Side-chain swaps in a minibinder against NuoE

The starting design is a helical minibinder of 69 residues that sits mainly with its second and third helices against NuoE, a subunit of bacterial NADH-quinone oxidoreductase.

Starting design: GEEEKIRKLKKKMEEFVKINEKLLKKGKISRRELILIKELHKKFLKDPKYYLWFFEQYLDEVIEERKKQ

Target sequence: MVISAETRAAIDAEIAKYPKRRGALLPALHLVQKQTGWISPETAQELAAIFEIHPIEVMEVVTFYNMFYDRPQGRHHVYVCTNLPCSLRGARDLLKEIEQHLGIESGETTPDGRITLGHEECLGACAWAPMLRIGAQYHENLDVETAKRLLDELK

Predicted complex (target, then binder):
């Protein structure tokens, strides 16, 4: 069982809140993703058994909602802002330098499992470009070397 | 190889969508459930190799289950 006893107990507590088990599927997916970082084939199959539904029904929900990951994720989610105003201030060059530095493309995870890289169009923050987001923290007015150092410090 | 598997699974996924469209007309599934199925189909078409492991394992079973409804 990939789903831990602690996570299973939390899932069971969520199920108890609903007249039908199916009502707890979204909360259960969040709990599994909190434990494992993504909804793997094994955890989707385990959830299907818990909810007494076909595994394809679990994957329908996982693929429909964008907050669930159907692919392995790194421990740190790093996003480069690529809005048009940020792009004019060199954000695209920063993204390429980071891709080269990490050896991955946007959308991918480093082989050591440390960083999942992405890019996003964020509104309202581009006055401080070039910038990137690590988890919930913004790092603004970056040059390439500072960005590389920040990423190398992530464990 | 993989190309033949993908071709066969594309046909099966089309069949799965059609079966569920009939179930919607019979009132056996909701419109929301059909929307979820169609979105899964779109995800498969966008990256078929990634989803081979899943559809090879489960698609035949669920097709047969839904035909019985």
């Amino acid at each position: 069982m990939v789903i831990s006893a602690e996570t299973r107990a939390a899932i069971d507590a969520e199920i108890a809140k609903y007249p039908k088990r199916r009502g707890a599927l979204l909360p259960a997916l969040h709990l599994v993703q909190k434990q494992t970082g993504w909804i793997s084939p094994e955890t989707a199959q385990e959830l299907a058994a818990i909810f007494e539904i076909h595994p394809i029904e679990v994957m329908e929900v996982v693929t429909f909602y964008n907050m669930f990951y159907d692919r392995p994720q790194g421990r740190h989610h790093v996003y480069v802002c690529t809005n048009l105003p940020c792009s004019l201030r060199g954000a695209r060059d920063l993204l390429k330098e980071i891709e080269q530095h990490l050896g991955i493309e946007s959308g991918e995870t480093t082989p050591d499992g440390r960083i999942t890289l992405g890019h996003e169009e964020c509104l309202g923050a581009c006055a401080w470009a070039p910038m990137l987001r690590i988890g919930a923290q913004y790092h603004e007015n970056l040059d390439v070397e500072t960005a590389k150092r920040l990423l190398d410090e992530l464990k | 190889g993989e190309e033949e598997k993908i071709r066969k699974l594309k046909k099966k996924m089309e069949e799965f969508v059609k079966i569920n469209e009939k179930l919607l007309k019979k009132g056996k599934i909701s419109r929301r459930e059909l929307i979820l199925i169609k979105e899964l189909h779109k995800k498969f078409l966008k990256d078929p190799k990634y989803y081979l492991w899943f559809f090879e394992q489960y698609l035949d079973e669920v097709i047969e289950e839904r035909k019985k409804q």

On binder helix 2, I35, L36 and E39 gather around the target's F64, while I37 and L40 lie against its E60. On helix 3, F54, F55, Y58, E61 and V62 cover the target's H54, P55, I56 and M59, and W53 meets its P41. Binder D47, Y50 and Y51 engage the target loop at D70 and R71, and F16 reaches from helix 1 to target I56. All structures and changes in binding here are predicted by computation, and none is measured.

1. Three swaps go into the starting design: Y to K at position 50, Y to N at position 58 and E to F at position 61. The predicted effect is negative. The original side chains hydrogen-bond to the target, Y50 to the backbone of D70, Y58 to Q45 and E61 to H54. The candidate cannot be placed reliably, so its contacts are unknown and no single swap can be blamed. The starting design remains the current lead.

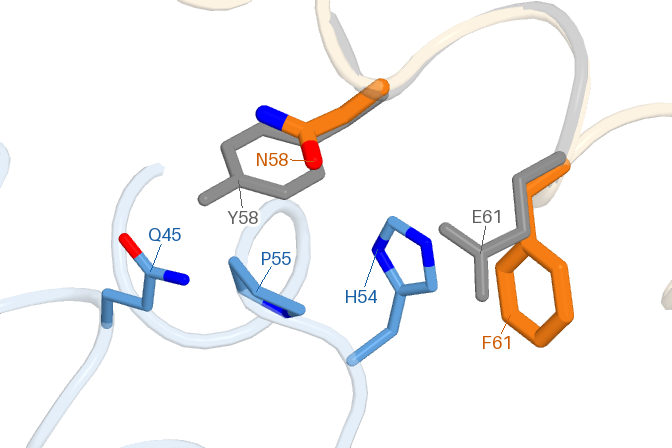
Y to N at position 58 and E to F at position 61, overlaid on the earlier pose, with old side chains gray, new ones orange and target Q45, H54 and P55 blue. The close-ups each come from a single predicted structure, whose polar contacts are dashed; the description keeps to bonds found in a majority of the models.

2. Swapping L to M at position 36 has a positive predicted effect. L36 rests against target F64, and M36 keeps that contact while also reaching Y65, although binder L40 loses touch with target E60. The longer, unbranched side chain probably fits more easily along the neighbouring aromatic rings. This candidate becomes the current lead.

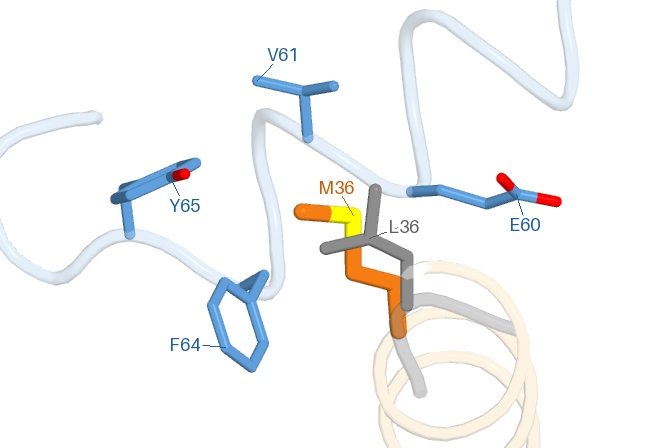
L to M at position 36, beside target E60, V61, F64 and Y65.

3. For F to Y at position 16, E to K at position 33 and E to R at position 39 together, the predicted effect is positive. Position 16 trades a contact with target I56 for a hydrogen bond to E60. Binder E33 sits close to the like-charged target E57 and E60, whereas K33 forms salt bridges with both, though it is near the target's R22. R39 keeps the contact with target F64 and adds a hydrogen bond to its backbone. Elsewhere, binder R66 pairs with target E57, and L40 exchanges target I56 for E60. A better match to this acidic patch is a plausible cause, but the credit belongs to the set. All three swaps carry forward.

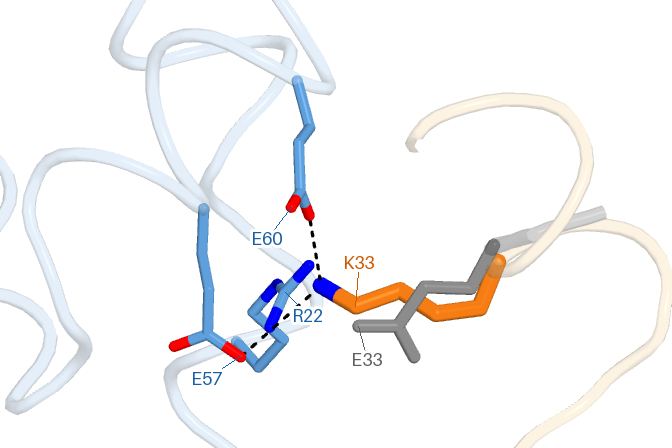
E to K at position 33, with target R22, E57 and E60.

4. This candidate combines M to I at position 36, Y to D at position 50 and L to I at position 59, and its predicted effect is strongly negative. In the current lead, M36 lies against target E60 and F64, Y50 engages target D70 and R71, and L59 has no consistent contact. No dependable pose emerges for the candidate. An aspartate near target D70 could be repelled, and isoleucine lacks methionine's reach, but both explanations are conjecture. The swaps are dropped.

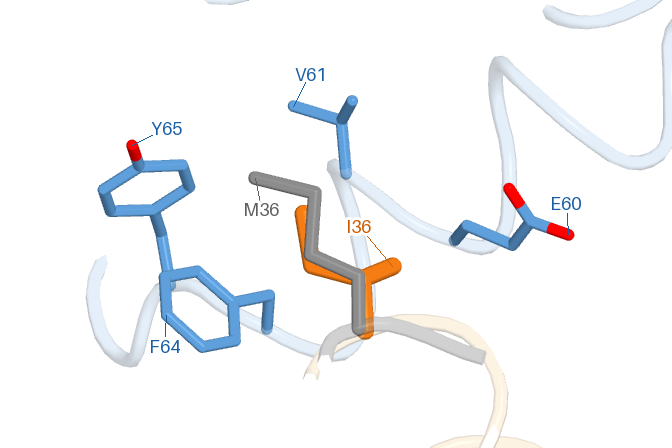
M to I at position 36, overlaid on the earlier pose with target E60, V61, F64 and Y65.

5. With F to L at position 54 alone, the predicted effect is positive. Leucine touches the same target residues as phenylalanine, namely P55, I56 and M59, and the neighbouring binder W53 now reaches M59 too. The smaller side chain may let this part of helix 3 settle more comfortably onto the hydrophobic patch. The current lead takes on L54.

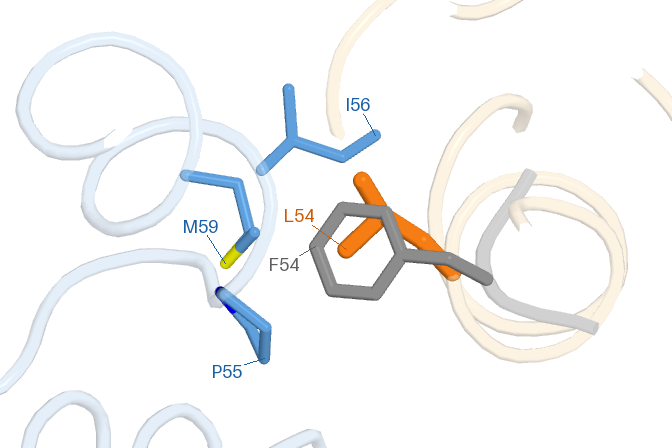
F to L at position 54, against target P55, I56 and M59.

6. The swaps are W to Y at position 53, V to L at position 62 and E to M at position 65. Their predicted effect is negative. W53 spans target P41, Q45 and M59, while Y53 retains only P41. M65 gives up the hydrogen bond and contact that E65 makes with target H54, and binder Y16 loses its contact with target I56. L62 extends from target H54 to I56 and E57, which apparently does not make up for the losses. The current lead stands.

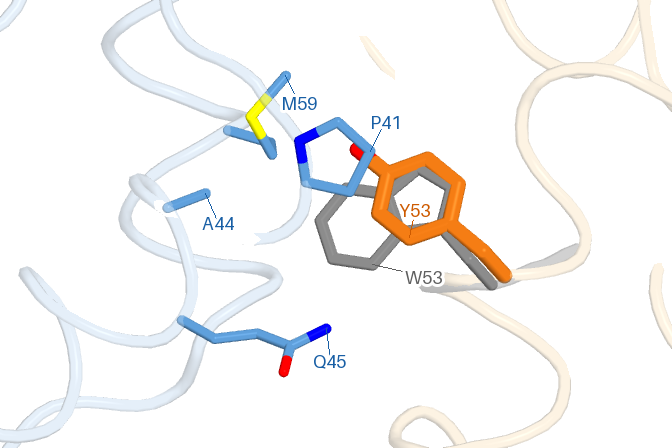
W to Y at position 53, near target P41, A44, Q45 and M59.

7. Combining I to L at position 37, R to I at position 39 and L to F at position 54 gives a strongly negative predicted effect. L37 still touches target E60, and I39 still touches target F64 but lacks the backbone hydrogen bond. F54 adds target P41 to that position's contacts. Binder K33 and M36 gain contacts too, but Y16 parts from target I56 and E60, and I35 from F64. Candidate 5 suggests that restoring phenylalanine accounts for some of the cost, and the lost hydrogen bonds may add to it. Nothing is kept.

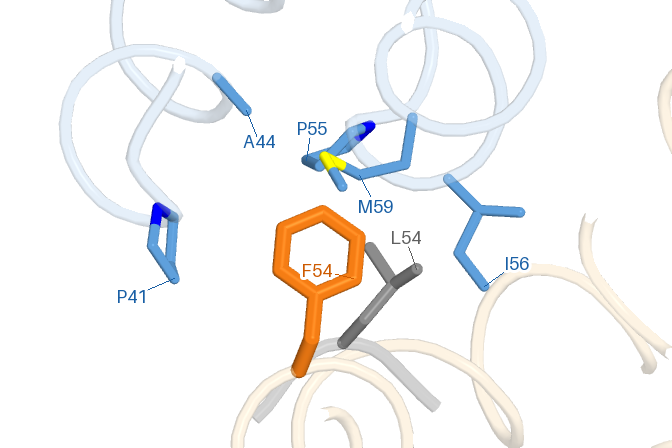
L to F at position 54, among target P41, A44, P55, I56 and M59.

8. For D to E at position 47, F to M at position 55 and E to M at position 61, the predicted effect is neutral. E47 preserves the salt bridge to target R71, so either acid seems to serve. M55 lacks the contact of F55 with target I56, M61 only grazes target H54 where E61 rests against it, and binder R32 slips off target F64. These contacts appear to matter little, and the current lead is unchanged.

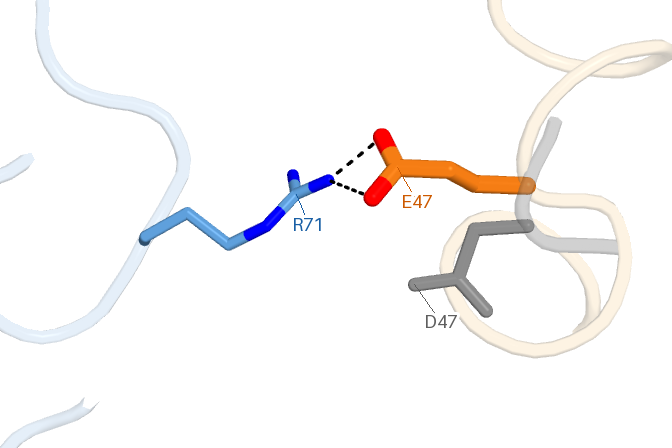
D to E at position 47, with target R71.

9. Changing I to V at position 35 is neutral in its predicted effect. Valine is one carbon smaller but still meets target F64, which may be why it is tolerated. Farther away, binder E65 no longer leans on target H54. The current lead keeps I35.

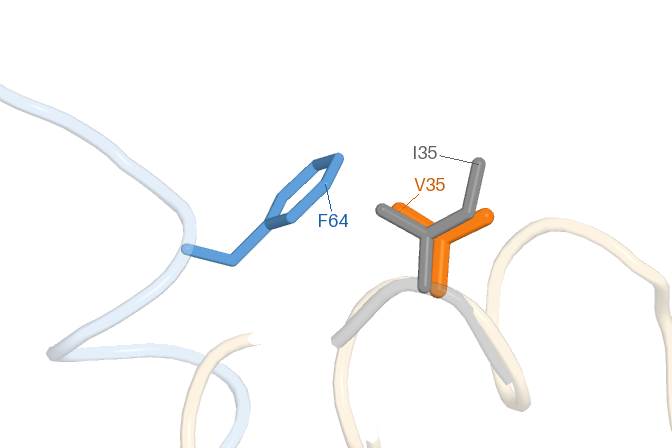
I to V at position 35, beside target F64.

10. Taken alone, F to M at position 55 has a neutral predicted effect. The ring's contact with target I56 disappears, and methionine finds no stable replacement. This agrees with candidate 8, perhaps because binder Y16, L54 and Y58 also cover that target residue. F55 stays.

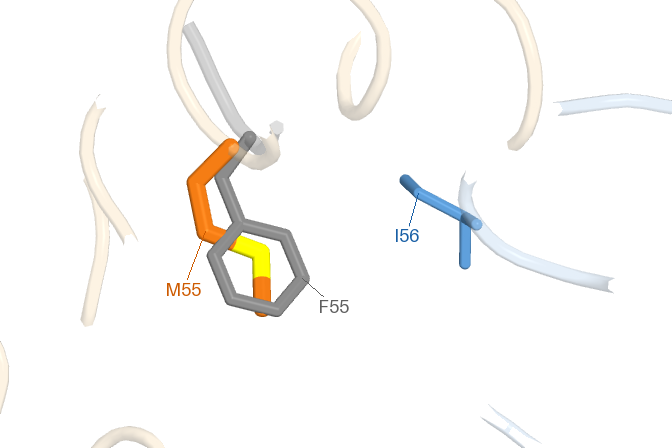
F to M at position 55, with target I56.

11. Here the swaps are Y to D at position 50, Y to R at position 51 and L to V at position 54. The predicted effect is negative by a wide margin. Both tyrosines' hydrogen bonds to target D70 are gone, as is the contact of L54 with target P55, I56 and M59. The binder adopts a different pose, in which D50 has no regular partner, R51 pairs with target E60 and V54 makes a backbone hydrogen bond to target Y65. The replaced residues probably help set the original orientation as a group, and the current lead retains them.

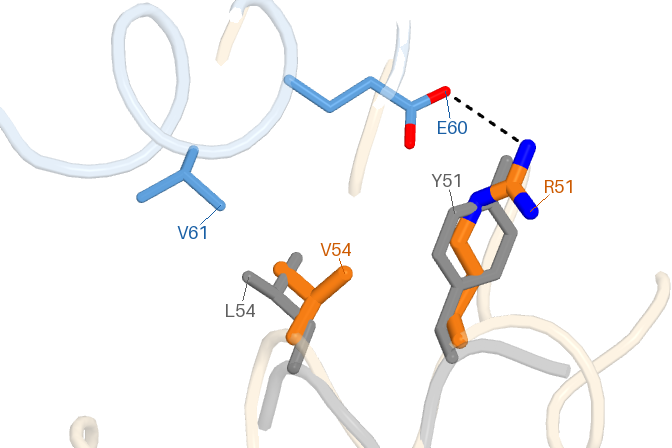
L to V at position 54 and Y to R at position 51, with the old binder overlaid on the new pose near target E60 and V61.

12. The single swap Y to L at position 58 gives a negative predicted effect. Y58 hydrogen-bonds to target Q45 and lies across Q45, P55 and I56, whereas leucine reaches only P55. Binder V62 picks up target I56, but R66 loses its salt bridge to target E57. The cost could come from the missing ring, the missing hydroxyl or that more distant change. Y58 is retained.

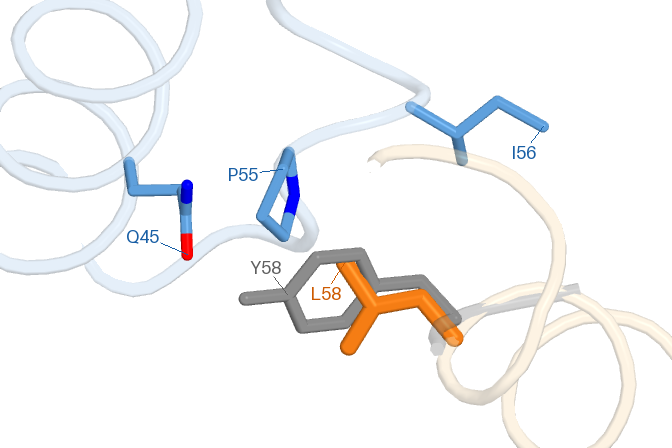
Y to L at position 58, with target Q45, P55 and I56.

13. When the swap is Y to F at position 58, the predicted effect is neutral. Phenylalanine cannot hydrogen-bond to target Q45 but still covers Q45, P55 and I56, and binder E61 gains a hydrogen bond to target H54. Set beside candidate 12, this suggests that the broad ring matters more than the hydroxyl. The current lead stays as it is.

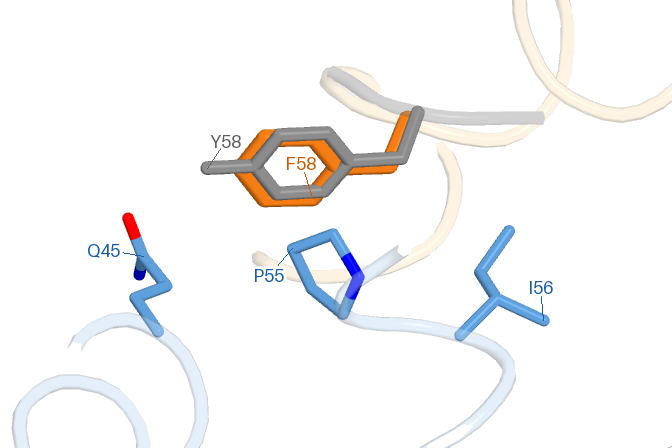
Y to F at position 58, with target Q45, P55 and I56.

14. Together, L to Y at position 40, W to I at position 53 and R to H at position 66 have a large negative predicted effect. Y40 adds target I56 to the M59, E60 and T63 that leucine touches. I53 loses the tryptophan's hold on target P41, Q45 and M59, and H66 loses the salt bridge to target E57. Binder L54 shifts from target P55 and I56 to P41, and I37 leaves target E60. The bulky tyrosine may crowd its neighbours, but its share cannot be separated from the other losses. The candidate is set aside.

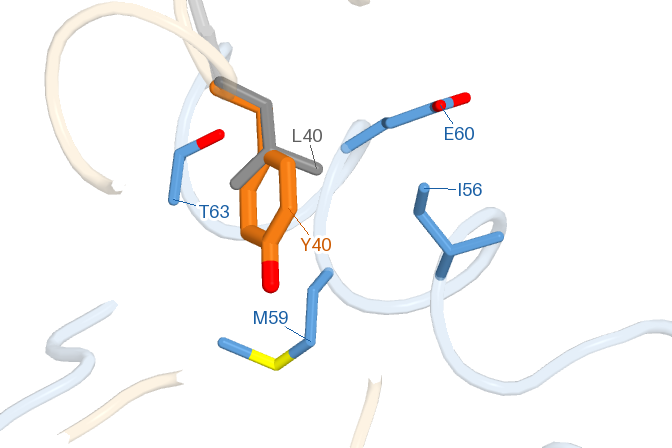
L to Y at position 40, among target I56, M59, E60 and T63.

15. This candidate carries I to K at position 35, M to R at position 36 and R to K at position 39. The predicted effect comes out neutral. All three new side chains still touch target F64, probably through their long carbon stems. R36 keeps target E60 and Y65, adds V61 and hydrogen-bonds to Y65, but it approaches the like-charged target R22. K39 lacks the hydrogen bond to the F64 backbone, and binder R32 loses contact with that residue. Gains and losses may cancel, and the swaps are not adopted.

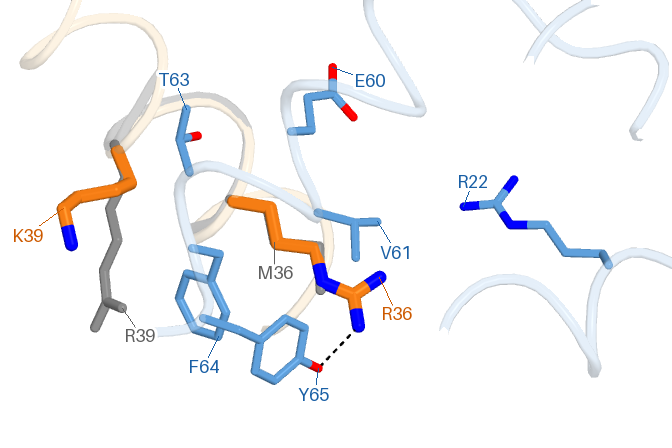
M to R at position 36 and R to K at position 39, with target R22, E60, V61, T63, F64 and Y65.

16. For Y to Q at position 50, the predicted effect is neutral. Glutamine preserves the hydrogen bond to the backbone of target D70 and the contact with R71, to which it also hydrogen-bonds. Binder Y51 and V62 gain contacts with target T63 and I56 respectively, while helix 2 loses some with F64 and E60. A ring seems unnecessary here if the side chain can still bond to the loop. The current lead keeps Y50.

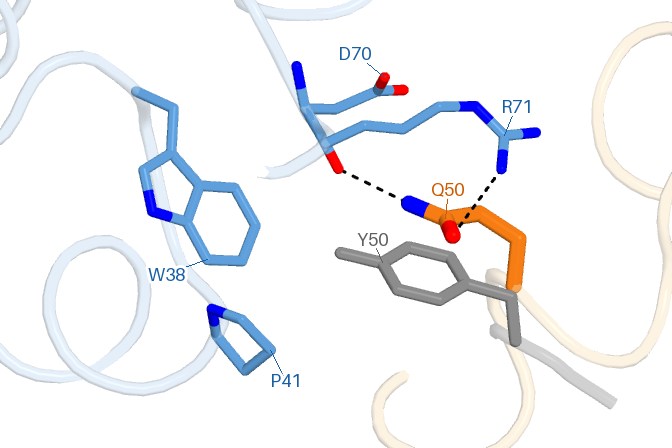
Y to Q at position 50, near target W38, P41, D70 and R71.

17. Swapping I to Y at position 35 yields a neutral predicted effect. Tyrosine only brushes target F64, where isoleucine sits against it, and binder R32 also loses its contact there. With valine and lysine tolerated as well, position 35 looks undemanding. I35 remains.

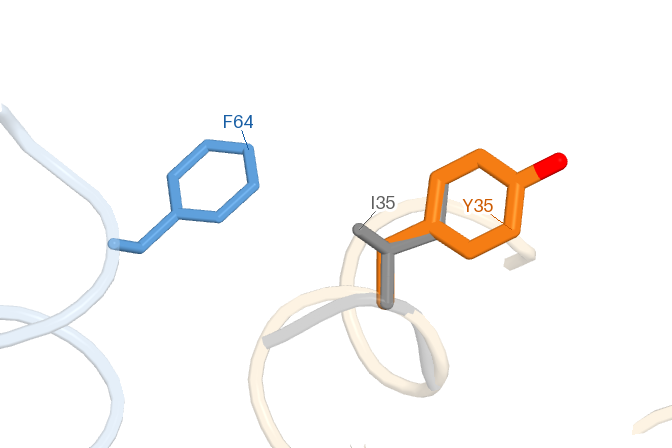
I to Y at position 35, beside target F64.

18. The swap is K to N at position 33, and the predicted effect is neutral. Asparagine makes no lasting contact, giving up both the salt bridge to target E60 and the unfavourable closeness to target R22. The lysine's attraction and repulsion may roughly offset each other. The current lead holds.

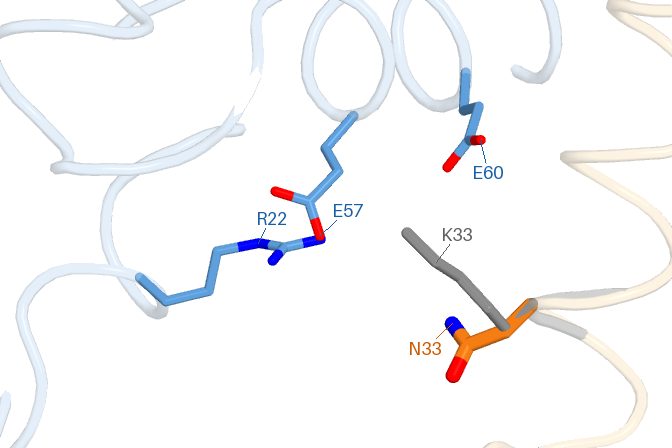
K to N at position 33, with target R22, E57 and E60.

19. With K to T at position 33, the predicted effect is again neutral. Threonine also forgoes the salt bridge and stays clear of the target, while binder M36 gains a contact with target V61. If position 33 contributes to the gain in candidate 3, removing glutamate from beside the target's acids probably matters more than adding lysine. K33 stays.

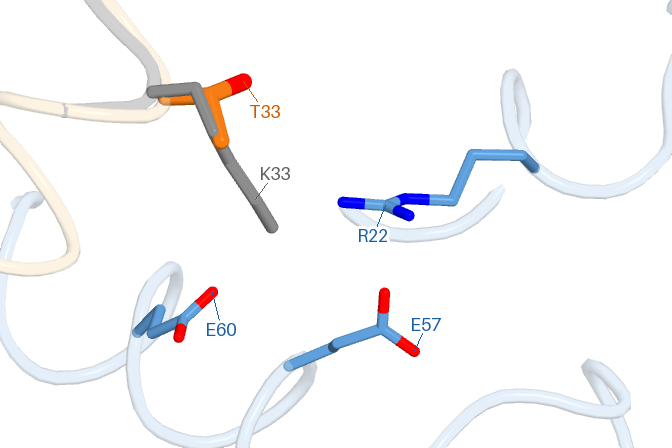
K to T at position 33, with target R22, E57 and E60.

The best design overall is candidate 5. It carries F to Y at position 16, E to K at position 33, L to M at position 36, E to R at position 39 and F to L at position 54. Relative to the start, the predicted effect is strongly positive, and the interface is modelled with confidence.

Final design: GEEEKIRKLKKKMEEYVKINEKLLKKGKISRRKLIMIKRLHKKFLKDPKYYLWLFEQYLDEVIEERKKQ

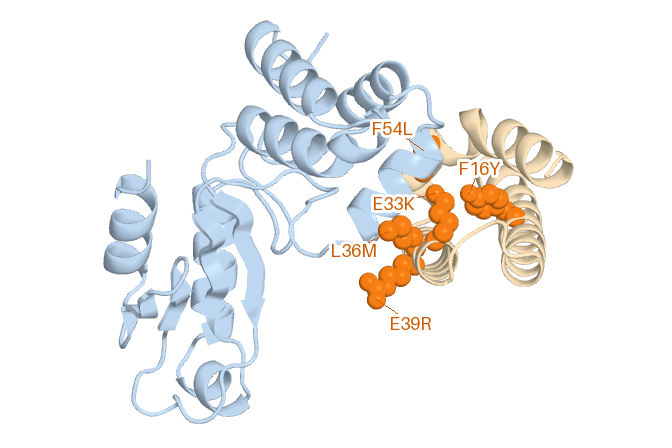
The whole final complex, with the target pale blue, the binder pale orange and the side chains that differ from the start as orange spheres.

The predictions favor a binder that covers the target's P55, I56 and M59 with hydrophobic side chains of suitable size. Single swaps support leucine over phenylalanine at binder position 54 and an aromatic ring, tyrosine or phenylalanine, at position 58. At the target's F64 and Y65, they support the long, flexible methionine over leucine at binder position 36. Keeping binder W53 and L40 also looks favorable, although that evidence comes only from combined swaps.

Around these patches, the predictions favor polar partners for the target's charges and backbone. Binder Y16, K33 and R39 help as a set near target E57, E60 and F64, though an uncharged residue serves equally at position 33. At binder position 50, tyrosine or glutamine can hydrogen-bond to the backbone of target D70, with Y51 and an acid at position 47 also engaging that loop. Binder positions 35 and 55 tolerate the replacements tried.

The changes to avoid, by these predictions, are leucine at binder position 58, phenylalanine at position 54 and leucine at position 36. With less certainty, the same goes for acids at positions 33 and 50, where the target has acids of its own, a bulky ring at position 40, and a smaller side chain at position 53. Added contacts alone do not ensure better predicted binding, particularly when neighbouring residues lose theirs.